# Mutating a nanobody against an archaeal SCP2 domain

The target was an SCP2 sterol-binding domain-containing protein from Candidatus Helarchaeota archaeon: MVDSKKFAVKLLMGAMQYASGQLAEMDDSFKQKLEGIDTVIQWKVEPDGPNSYTVVKNSKIEGKMDAVHDKPTYSIVLKSADVALDLLRGQLDAEKAIADGKMNIVGDLTIAMKQMFILADLGEYLADLTGGG

The starting binder was a 117-residue nanobody: QVQLVESGGGLVQAGDSLRLSCAASGRTDSFLAMGWFRQAPGKERERVASILSITGLTDYADSVKGRFTISRDNAKRTLYLQMNTLKPEDTAVYYCAAAKGFFLKYWGQGTQVTVSS

Co-folded model of the target and the binder:
């Protein structure tokens, strides 16, 4: 039996990882922004997933669905599929979610902060390709 | 709807100080991180300083470390960049940015800082 919210989280997370990887292969400008980065980002959705991790290394972005990495650089821990969907849709009040214990960032917070702005650059690239405003 | 408006830019001499302000309106209490970026003519936009909302943790580009200080006044919903010991290479349009999550970023319109030798 498939939980529709968990399925949606898995689909969106996988699509974003795949699109990010393709952009890194197709756009030299974006690929250059990834130079020197060696980061593993663990995504955890409590209580039982979906979990995945993203590897940024050698100017490539690769995702591994249904997996937990042994030593992630940092982890994004989400207390439910609902919280994960809100995050992936850009609808989550992240500061309040962390204060309320619905979301946590664990690991190297300096690197996590830098990755947030790199991911936002990715969003700009994707918006340009689709004509988004 | 989120709007970010920078102010405090101008023309100054090398060695001078400036304080940039970024006024945020709308749902500003939802930002995960905020930061200052700059873009010099003919160059790509670069991160200058950032602050993580949940801990107040700050990080700086090597080129400004020790000279610039980022801070946030939650009561006034304002982000600041104190820029000391300015150099001609600091000349750029400075942008305030806010990350709502890991995939959404808002930009201000920018404020020009020009440092003459």

The site was largely helical. The binder's CDR2 lay along target residues E95, I98 and L109–K114, while CDR3 reached a hydrophobic pocket around W43, I76 and L87 and the neighbouring G90 loop. Numbering is sequential along each chain, rather than by an antibody scheme.

All structures and binding changes were computed, not measured. Each variant was built on the best design so far, called the reference.

## 1. S30→F/G35→R

Introducing S30→F/G35→R gave much looser predicted binding. In CDR1, S30 had rested against the target's D93, and G35 had grazed its F117. The variant could not be placed reliably. Either large side chain may have crowded the interface, but their effects were not separated.

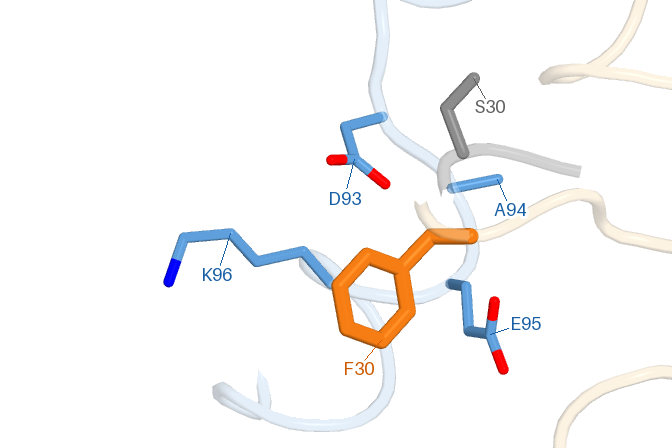
S30→F overlaid on the reference pose near D93, A94, E95 and K96, with the old side chain gray, the new one orange and target residues blue. These views use one predicted model apiece and draw its polar contacts as dashes; the text counts only contacts that most of the models share.

## 2. L57→K

Taken alone, L57→K was predicted to bind far less tightly than the reference. This CDR2 leucine had lain against the target's L109 and T110. Lysine yielded no dependable pose, suggesting that a charged side chain suited this largely nonpolar patch poorly.

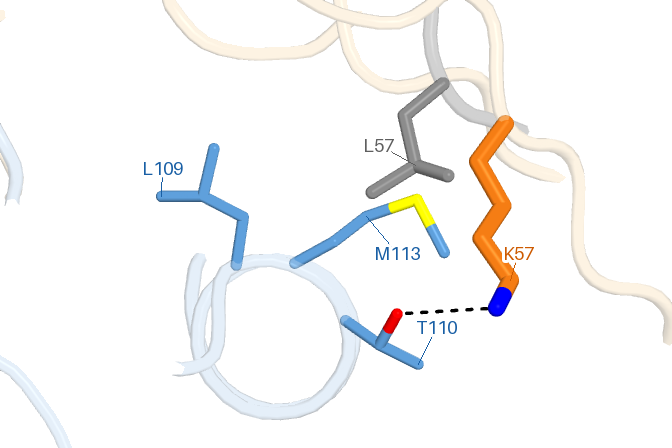
L57→K beside target residues L109, T110 and M113.

## 3. F31→I/S50→N

The F31→I/S50→N variant was a worse predicted binder than the reference. F31 in CDR1 had only brushed the target's E95, while S50 in CDR2 sat against M113. Asparagine may have been too bulky there, but the pose was uncertain and neither mutation was tested separately.

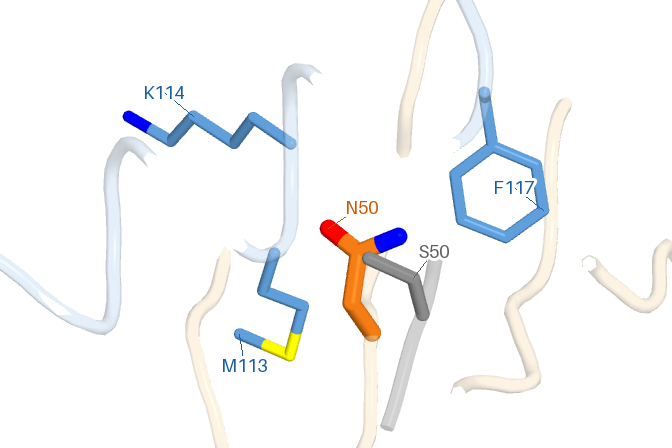
S50→N with target residues M113, K114 and F117.

## 4. L32→E

With L32→E, predicted binding loosened sharply. The CDR1 leucine had nestled against the target's A94 and M116, and no reliable pose remained without it. Losing this hydrophobic contact was probably costly, as was bringing a carboxylate to a nonpolar surface.

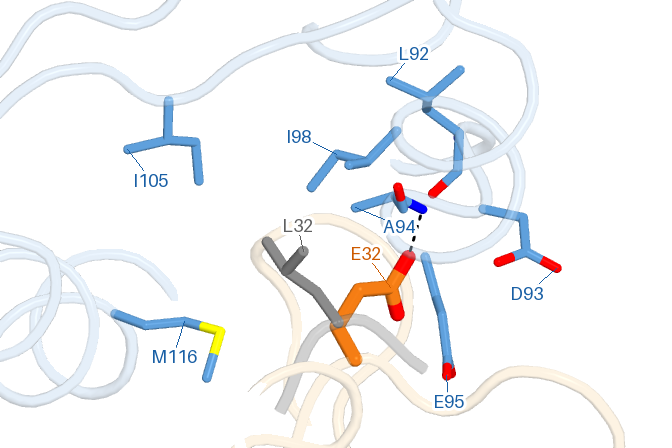
L32→E among target residues including A94, E95, I98 and M116.

## 5. L32→S/L57→F

The L32→S/L57→F variant was expected to bind much less tightly than the reference, and its placement was unresolved. Serine offered little to cover the target's A94 and M116, while phenylalanine put a rigid ring where leucine had met L109 and T110. The loss at position 32 could have sufficed, so the ring's effect remained unknown.

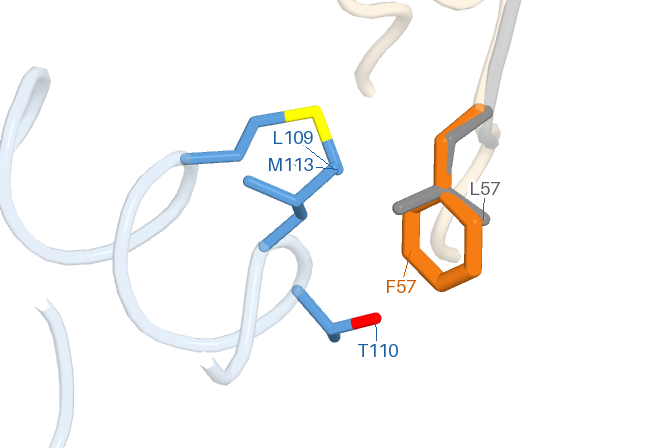
L57→F superimposed on the reference pose beside target residues L109, T110 and M113.

## 6. K105→Y

The K105→Y variant was a weaker binder in the prediction. This CDR3 lysine had contacted the target's F117 and A120, hydrogen-bonded to the F117 backbone and formed a salt bridge with D121. Tyrosine gave no trustworthy pose, plausibly because it lacked a positive charge for this acidic stretch.

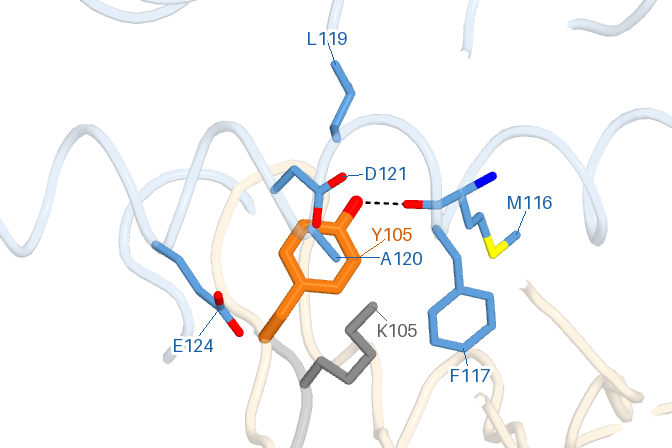
K105→Y near target residues F117, A120, D121 and E124.

## 7. K105→R

Introducing K105→R left predicted binding about steady. Arginine lost the contacts with the target's F117, but kept A120 and formed salt bridges with both D121 and E124. The binder's F102 also gained contact with I105. Positive charge thus appeared to be what mattered here, although the reference retained lysine.

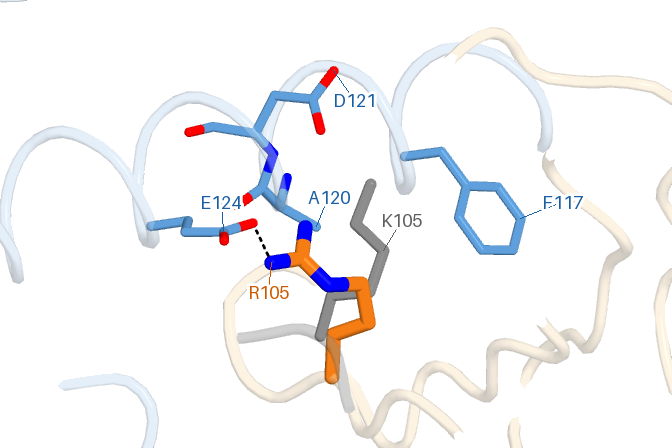
K105→R with target residues F117, A120, D121 and E124.

## 8. L104→T

On its own, L104→T was predicted to bind far more tightly than the reference. The CDR3 leucine had pressed against the target's G90, whereas threonine only skimmed G90 and A120. Elsewhere, the binder's S53 gained a hydrogen bond to E95, and F102 reached I105. A smaller, polar residue may have let CDR3 settle better beside the target's loop. This variant became the reference.

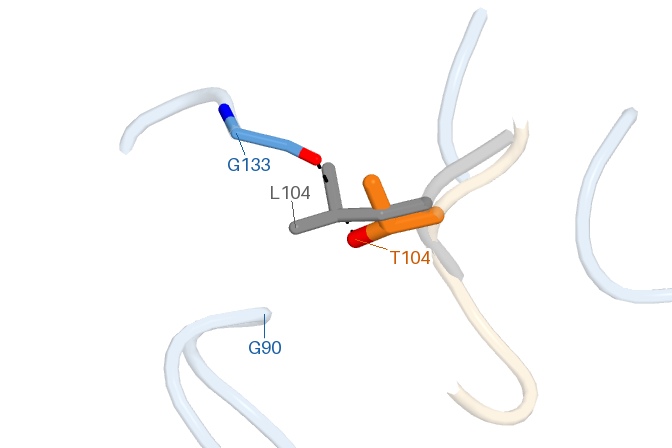
L104→T with target residues G90 and G133.

## 9. T58→I/G101→N

The T58→I/G101→N variant was a better predicted binder, and both mutations were carried forward. Position 58 in CDR2 stayed at the margin of the target's M113. In CDR3, G101 had hardly met A94 and M116, but asparagine lay against L87 and G90 and hydrogen-bonded to the backbone of G90 and L92.

The binder's K100 moved its hydrogen bond from the G90 backbone to that of Q91, A99 gained M116, and F102 gained Y74, while the salt bridge from framework R72 to E95 disappeared. An amide is well suited to exposed loop backbone, but the contribution of N101 was not isolated.

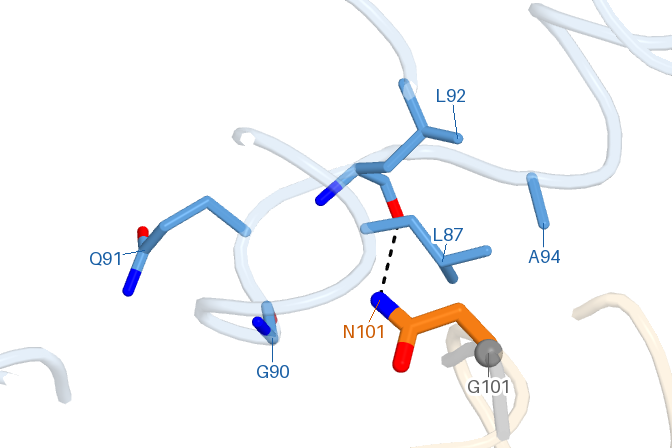
G101→N beside target residues L87, G90, Q91, L92 and A94.

## 10. L57→Y/N101→W

Introducing L57→Y/N101→W greatly loosened predicted binding. L57 had covered the target's L109, T110 and M113, and N101 had bonded to the G90 loop. No credible pose emerged. Tryptophan could not reproduce the amide's hydrogen bonding, and either ring may have been too large.

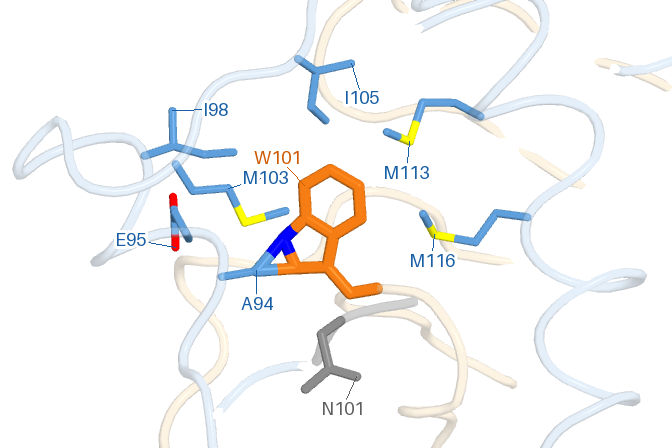
N101→W with target residues including A94, E95, I98 and M116.

## 11. I54→S/A99→D

The I54→S/A99→D variant was expected to bind less tightly than the reference. In CDR2, serine only grazed the target's E95 and I98, where isoleucine had packed against I98. In CDR3, aspartate kept alanine's contacts with M116 and F117, placing a charge against nonpolar side chains.

The binder's D59 replaced R47 against K114, and the S53 hydrogen bond to E95 and F102 contact with Y74 were lost. Either mutation could have contributed.

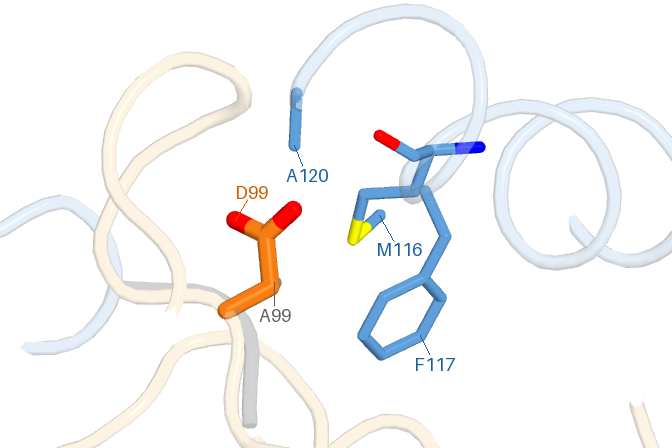
A99→D beside target residues M116, F117 and A120.

## 12. K100→L

The K100→L variant was about as good a predicted binder as the reference, which stayed unchanged. Lysine in CDR3 had contacted the target's Q91 and hydrogen-bonded to its backbone, whereas leucine lay against L92 and D93. Both kept a main-chain hydrogen bond with A94, which may explain the tolerance.

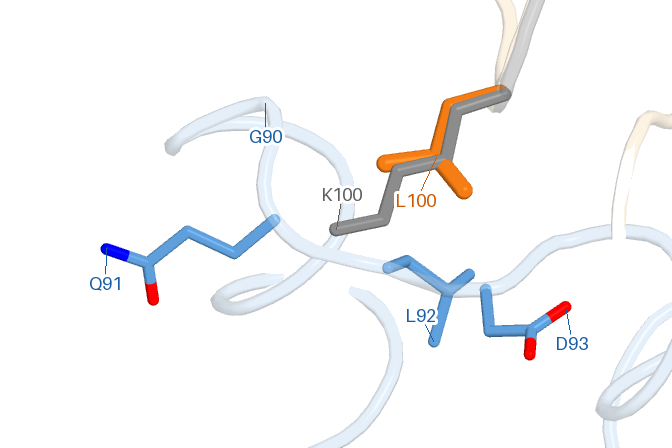
K100→L along target residues G90, Q91, L92 and D93.

## 13. A99→D

Introducing A99→D by itself weakened predicted binding. Like alanine, aspartate contacted the target's M116 and F117, so the likely cost was shielding a charge from water without a partner. This mutation could therefore have accounted for the decline in variant 11.

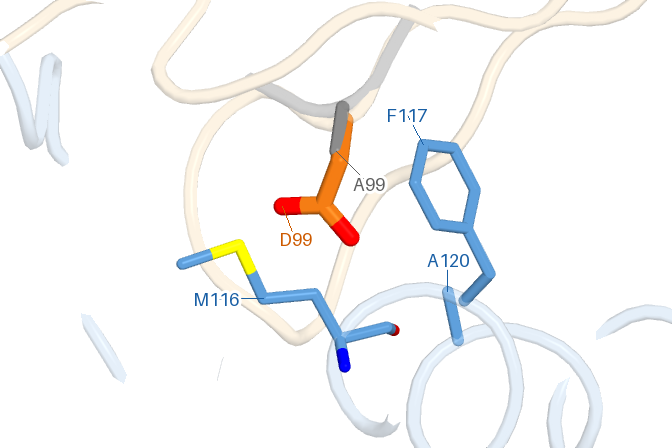
The single mutation A99→D with target residues M116, F117 and A120.

## 14. A99→D/K100→L

Together, A99→D/K100→L were predicted to bind far less tightly than the reference, with no reliable pose. The pair fared worse than either mutation alone. Perhaps the bond from K100 to the target's Q91 mattered more once aspartate faced M116 and F117, although no contacts were available to confirm this.

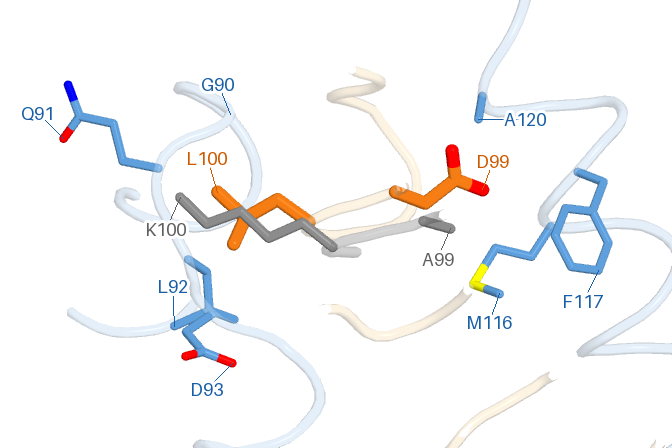
A99→D/K100→L with target residues G90–D93, M116, F117 and A120.

## 15. G35→A/F103→D

The G35→A/F103→D variant was a poorer predicted binder. Alanine in CDR1 made fuller contact with the target's F117 than glycine had. In CDR3, F103 had packed against M16, W43, L87 and L88, but aspartate made only glancing contacts, including with L87, L88 and E124.

Hydrogen bonds from the binder's S53 to E95, K100 to Q91 and N101 to G90 also vanished. Removing the ring from a hydrophobic pocket was the likelier cause, though it was not tested alone.

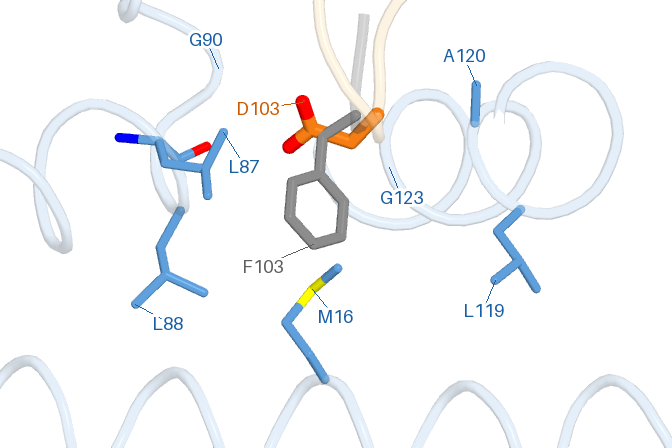
F103→D near target residues including M16, L87, L88 and G90.

## 16. S53→G/F102→K

With S53→G/F102→K, predicted binding was much looser and the pose uncertain. Glycine removed the CDR2 hydroxyl that had bonded to the target's E95. Lysine replaced a CDR3 ring enclosed by Y74, I76, M103, I105, M116 and L119. Burying a charge there would probably be costly, but the two effects could not be separated.

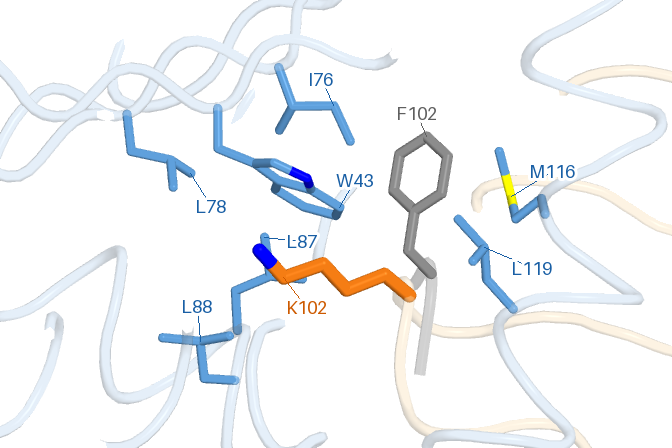
F102→K laid onto the reference pose among target residues including W43, I76, L87, M116 and L119.

## What the predictions favored

The best design was variant 9, carrying T58→I/G101→N/L104→T: QVQLVESGGGLVQAGDSLRLSCAASGRTDSFLAMGWFRQAPGKERERVASILSITGLIDYADSVKGRFTISRDNAKRTLYLQMNTLKPEDTAVYYCAAAKNFFTKYWGQGTQVTVSS

It was predicted to bind far better than the starting nanobody, with a confidently modelled interface in which T104 also hydrogen-bonded to the target's G90 backbone.

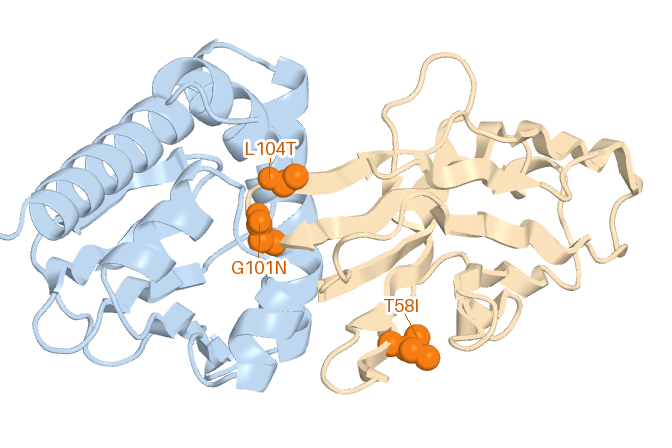
The final complex, with the target pale blue, the binder pale orange and side chains that differ from the start as orange spheres.

The predictions favored a hydrophobic center with polar edges. The binder's F102 and F103 filled the target's pocket, while L32, L57 and the small A99 covered nonpolar surfaces around A94, L109, M116 and F117. Beside the G90 loop, the preferred design had compact hydrogen-bonding residues, threonine at 104 and asparagine at 101. Position 105 favored lysine or arginine opposite D121, and position 100 accepted leucine while alanine remained at 99.

The clearest changes to avoid were acidic residues at 32 or 99, lysine at 57 and tyrosine at 105. Charges at 102 or 103 and aromatic rings at 57 or 101 also appeared unfavorable, although each was tested only alongside another mutation.